# Fitting a minibinder to a bacterial DUF2267 protein

This site on a bacterial DUF2267 domain-containing protein poses a problem of mixed chemistry. Its helices and loops set oily side chains beside charged and polar groups, so a binder must cover the former without stranding the latter away from water.

Target sequence: MHFEKDVQKTKEFLKDFAQVASLEDIQQANRIVRAVLRVLRRRVAPQEYLDLLAQLPICIKAEGVEGWRLSEFPDKSIRKVKNFIEAVMKEDRGSHKDFGDDPERAKALVKAFFAFLKRHISPGEIEDLADELPEEIKKFVQEA

Starting binder, 64 residues: MFDFNYDLDSREERRKFIVDFLEYLDEFRESSEFSLEKLIELIDMFFEMFGKMGGYDFQKELEQ

Every structure and binding outcome described here is computed rather than measured. Each mutant is built on the current lead and compared with it, and edited positions always belong to the binder.

## I to V at position 43 and F to N at position 47

Q: In the binder's second helix, I43 rests against target W68, while F47 has no consistent partner. Are valine at 43 and asparagine at 47 likely to strengthen binding?

A: Yes, likely, and by a large predicted margin. V43 still meets target W68, and N47 hydrogen-bonds to the backbone of target G67 and W68. Those bonds plausibly help, though the paired edits share the credit. This mutant becomes the current lead.

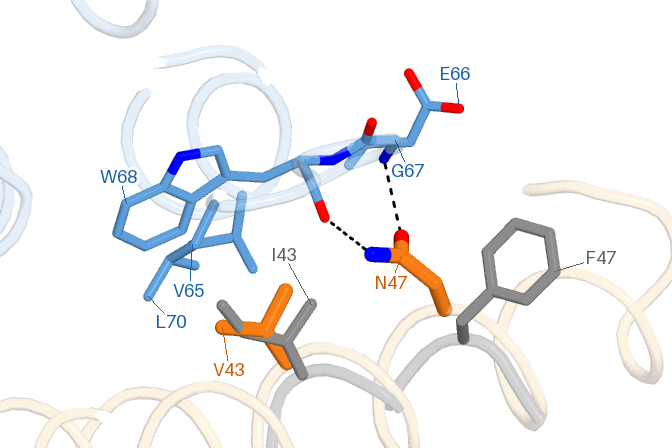
F to N at 47 and I to V at 43, with old side chains gray, new ones orange, and target G67, W68 and neighbors blue. In every panel, a dashed line is a polar contact in that particular model; the text follows the consensus of the predictions, so the two can differ.

## R to L at position 29

Q: R29, in the binder's first helix, forms a salt bridge with target D51, hydrogen-bonds to target Q47 through backbone, and touches target L50 and A54. Plainly, does leucine here help or harm?

A: It harms predicted binding greatly. L29 touches target Q47, L50 and D51, but its hydrocarbon side chain makes neither polar link, which probably explains the loss.

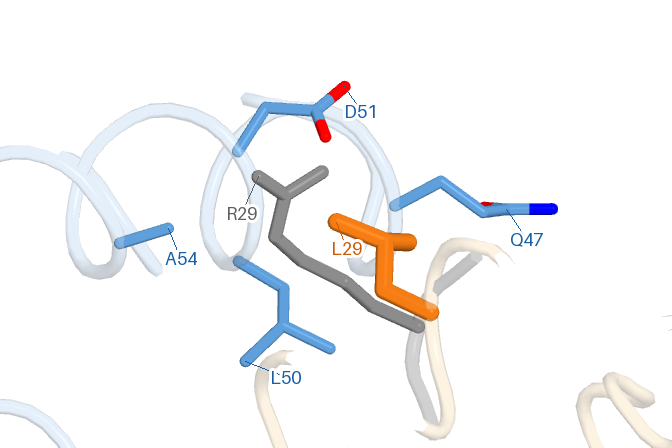
R to L at 29, beside target Q47, L50, D51 and A54.

## R to H at position 29

Q: Is there any binding penalty when histidine replaces R29, the partner of target D51?

A: Yes, a penalty is predicted. H29 touches target L50 and hydrogen-bonds to D51, but the salt bridge and the link to target Q47 disappear. Keeping a polar bond may be why it costs less than leucine.

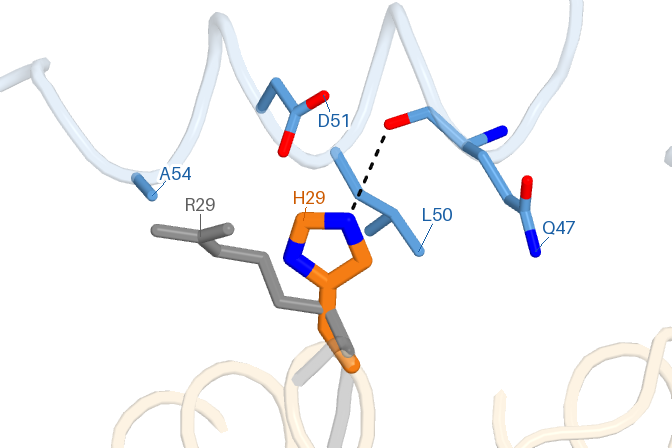
R to H at 29, beside target Q47, L50, D51 and A54.

## L to I at position 39 and F to K at position 58

Q: L39, in the second helix, nestles among target L50, W68 and L70. F58, in the third, lies on target C59, A62 and E63. Is binding gained or reduced with isoleucine at 39 and lysine at 58?

A: Sharply reduced in the prediction, which finds no reliable placement for the binder. Altered branching at 39 or a partly buried charge at 58 could be responsible.

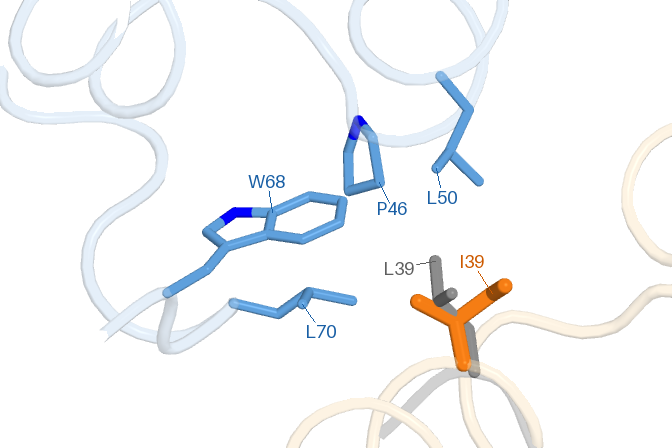
L to I at 39, near target P46, L50, W68 and L70.

## L to G at position 39

Q: Would swapping L39 for glycine, removing the side chain that meets target L50, W68 and L70, be a step backward?

A: Yes, modelled binding worsens greatly. G39 holds no lasting contact, and the salt bridge from binder R15 to target E4 also goes. Glycine probably leaves a cavity and loosens the helix, outweighing new contacts elsewhere.

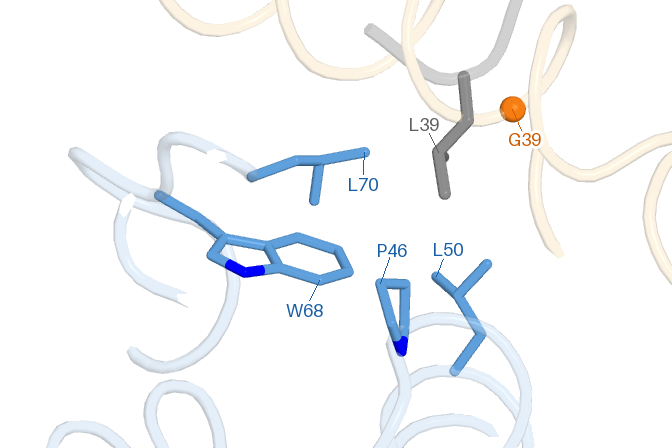
L to G at 39, near target P46, L50, W68 and L70.

## L to F at position 36 and L to N at position 39

Q: In the second helix, L36 touches target P46, and L39 meets target L50, W68 and L70. Would phenylalanine at 36 and asparagine at 39 be worth keeping?

A: No, predicted binding declines steeply, and the docking becomes uncertain. A polar amide may suit this oily patch poorly, although the larger ring could also interfere.

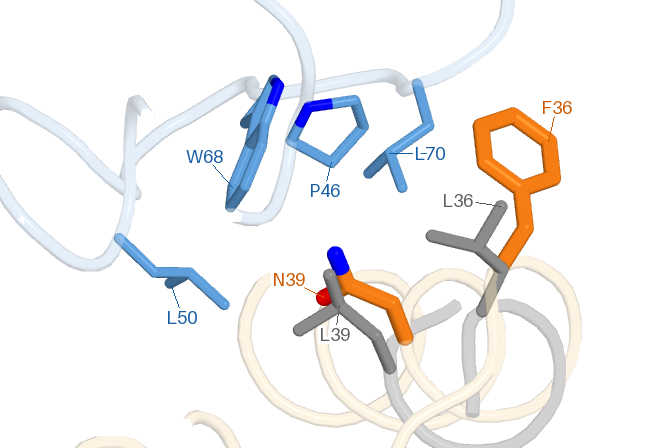
L to N at 39 and L to F at 36, near target P46, L50, W68 and L70.

## F to I at position 58

Q: Binder F58 covers target C59, A62 and E63. Is isoleucine here likely to strengthen binding?

A: No, it is predicted to be about neutral. I58 reaches the same residues, suggesting that a nonpolar side chain can serve without a ring. The current lead keeps F58.

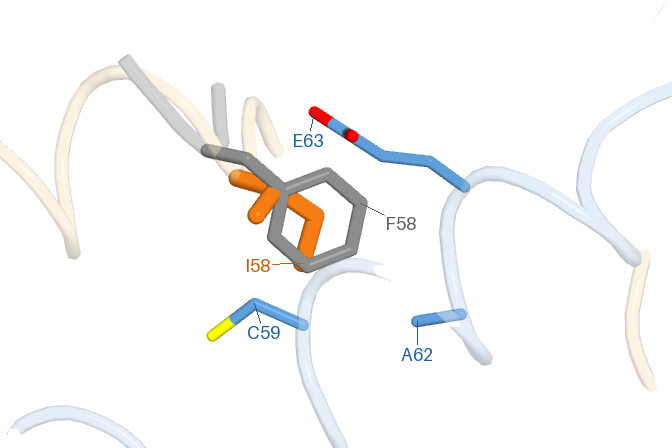
F to I at 58, beside target C59, A62 and E63.

## V to Y at position 43 and Q to L at position 59

Q: Binder V43 touches target W68, and Q59, in the third helix, hydrogen-bonds to the backbone of target Q27. Do tyrosine at 43 and leucine at 59 help or harm?

A: They harm computed binding severely, leaving no trustworthy bound arrangement. Tyrosine may be too bulky, but this mutant alone cannot separate the edits.

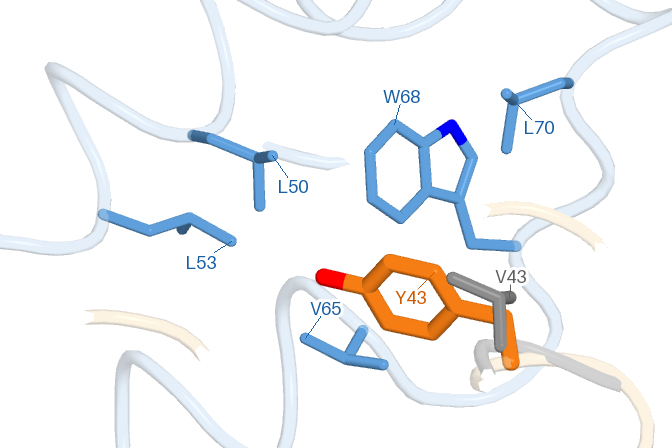
V to Y at 43, laid onto the earlier design's pose among target L50, L53, V65, W68 and L70.

## V to L at position 43

Q: Is there any binding penalty from lengthening V43, which leans on target W68, to leucine?

A: None; it's a predicted bonus. L43 reaches target L70 as well as W68. Binder L36 also picks up target L70, and binder L22 and L25 meet target V65, suggesting a snugger fit overall. This mutant becomes the current lead.

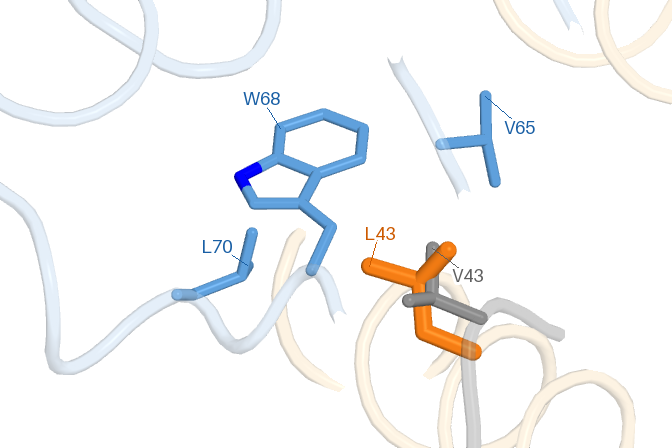
V to L at 43, beside target V65, W68 and L70.

## L to F at position 39

Q: Binder L39 now sits against target L50 and L70. Is binding gained or reduced with phenylalanine?

A: Much reduced, according to the prediction. F39 adds target W68, but binder L22 and L25 lose target V65, and binder R29 loses target A54. The ring may wedge the first helix away.

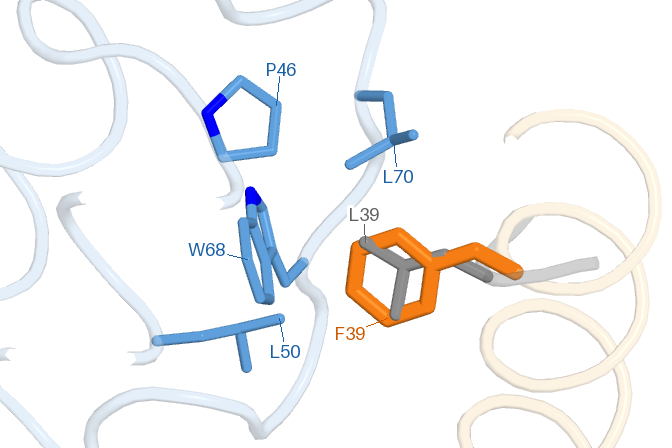
L to F at 39, near target P46, L50, W68 and L70.

## Q to L at position 59

Q: Binder Q59 rests on target Q27. Would leucine here, on its own, be a step backward?

A: No, in the model it is more like standing still. L59 touches target Q27 and N30, while binder L62 loses target L14 and N30. This points toward tyrosine as the trouble in the earlier pairing. The current lead keeps Q59.

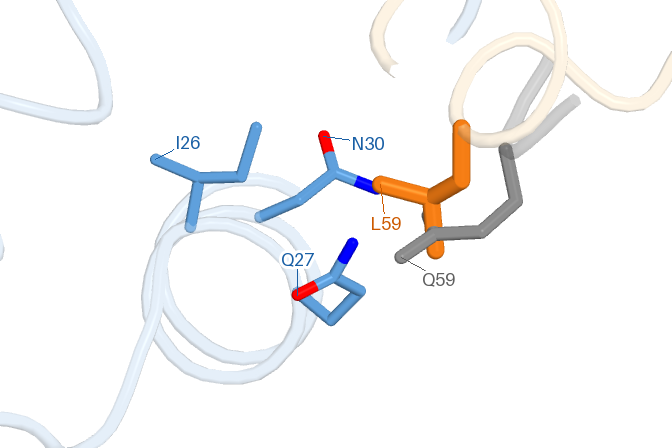
Q to L at 59, beside target I26, Q27 and N30.

## N to W at position 47

Q: Binder N47 hydrogen-bonds to the target's loop backbone at G67 and W68. If tryptophan were adopted, would it be worth keeping?

A: No, binding is expected to decline. W47 lies against target G67 and R69 without those bonds, so a small amide seems to suit this loop better than a broad ring.

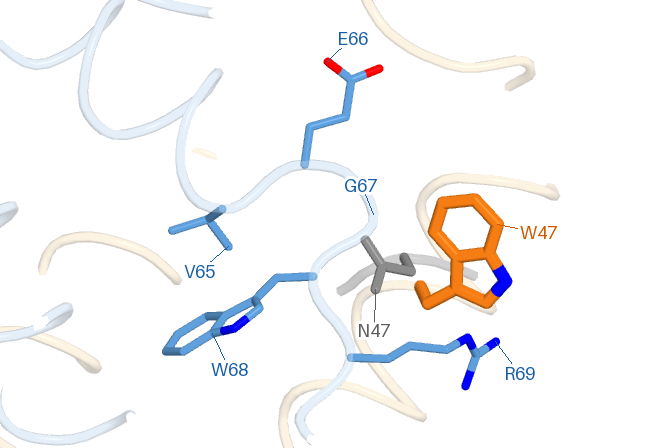
N to W at 47, along target V65 through R69.

## L to A at position 43

Q: Binder L43 spans target W68 and L70. Is alanine likely to strengthen binding?

A: No, it is predicted to weaken it greatly. A43 only grazes those residues, and the surrounding contacts that arrived with leucine vanish. A methyl group appears too short to fill the space.

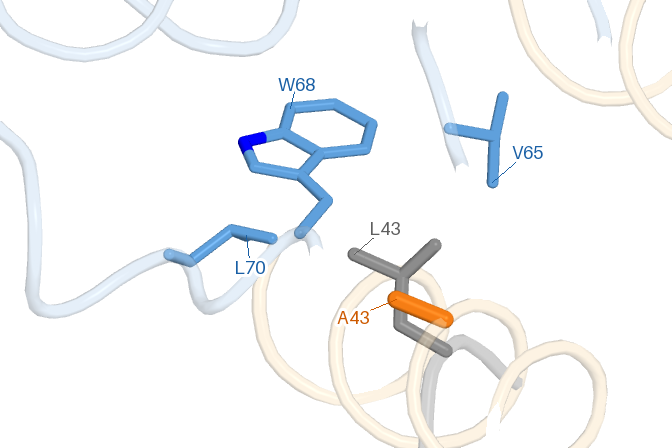
L to A at 43, beside target V65, W68 and L70.

## I to E at position 40 and F to S at position 50

Q: In the second helix, I40 touches target L70 and F50 lies on target E66. Do glutamate at 40 and serine at 50 help or harm?

A: They help predicted binding. E40 still touches target L70, S50 hydrogen-bonds to target E66, and binder Y56 gains a backbone hydrogen bond to that same residue. A hydroxyl plausibly suits the acidic partner better than a ring, though neither edit is tested alone. Both enter the current lead.

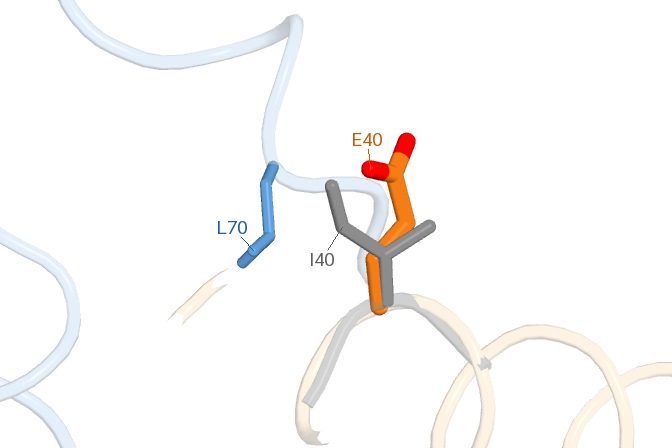
I to E at 40, beside target L70.

## E to D at position 23 and F to I at position 46

Q: E23, in the first helix, only brushes target I58, while F46, in the second, presses on target V65. Is there any penalty from aspartate at 23 and isoleucine at 46?

A: Yes, there is a computed penalty. D23 remains marginal, and I46 scarcely reaches target V65. That lost packing is the likelier cause, but the edit at 23 may contribute.

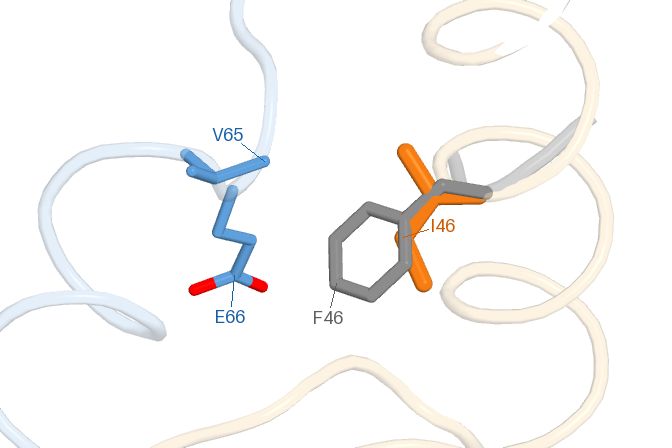
F to I at 46, beside target V65 and E66.

## R to I at position 15 and L to T at position 22

Q: In the first helix, R15 touches target F3, and L22 meets target I58, K61, A62 and V65. Is binding gained or reduced with isoleucine at 15 and threonine at 22?

A: Neither; predicted binding is essentially unchanged. I15 keeps target F3, while T22 loses target V65 and binder V19 loses target F3. The contacts don't explain why these losses are tolerated. Neither edit is carried forward.

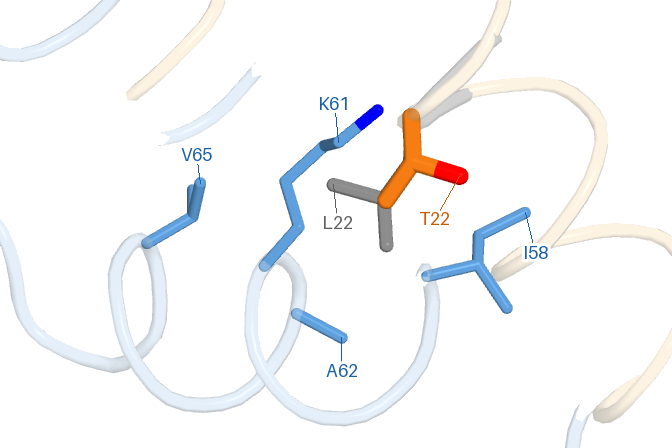
L to T at 22, beside target I58, K61, A62 and V65.

## What this target wants from a binder

The best design overall carries I to E at position 40, I to L at position 43, F to N at position 47 and F to S at position 50. It is predicted to bind far better than the start, with a confidently modelled interface.

Its sequence: MFDFNYDLDSREERRKFIVDFLEYLDEFRESSEFSLEKLEELLDMFNEMSGKMGGYDFQKELEQ

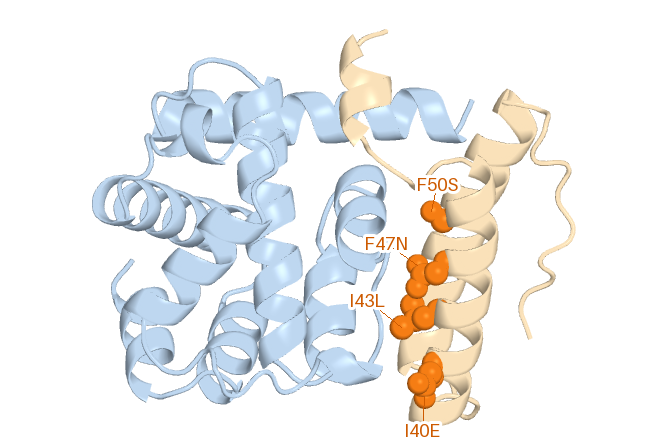
The whole final complex, with the target pale blue, the binder pale orange, and side chains that differ from the start as orange spheres.

The predictions favor leucines at binder positions 39 and 43, fitted to the oily patch of target L50, W68 and L70. Around them, they favor arginine at 29 for target D51 and asparagine at 47 for the backbone of target G67 and W68. Glutamate at 40, phenylalanine at 46 against target V65, and serine at 50 beside target E66 have support only from paired edits. Positions 58 and 59 each tolerate an aliphatic replacement, and 15 and 22 tolerate the pair tried.

The predictions argue against glycine or phenylalanine at 39, alanine and probably tyrosine at 43, and trading the polar bonds at 29 or 47 for nonpolar contact.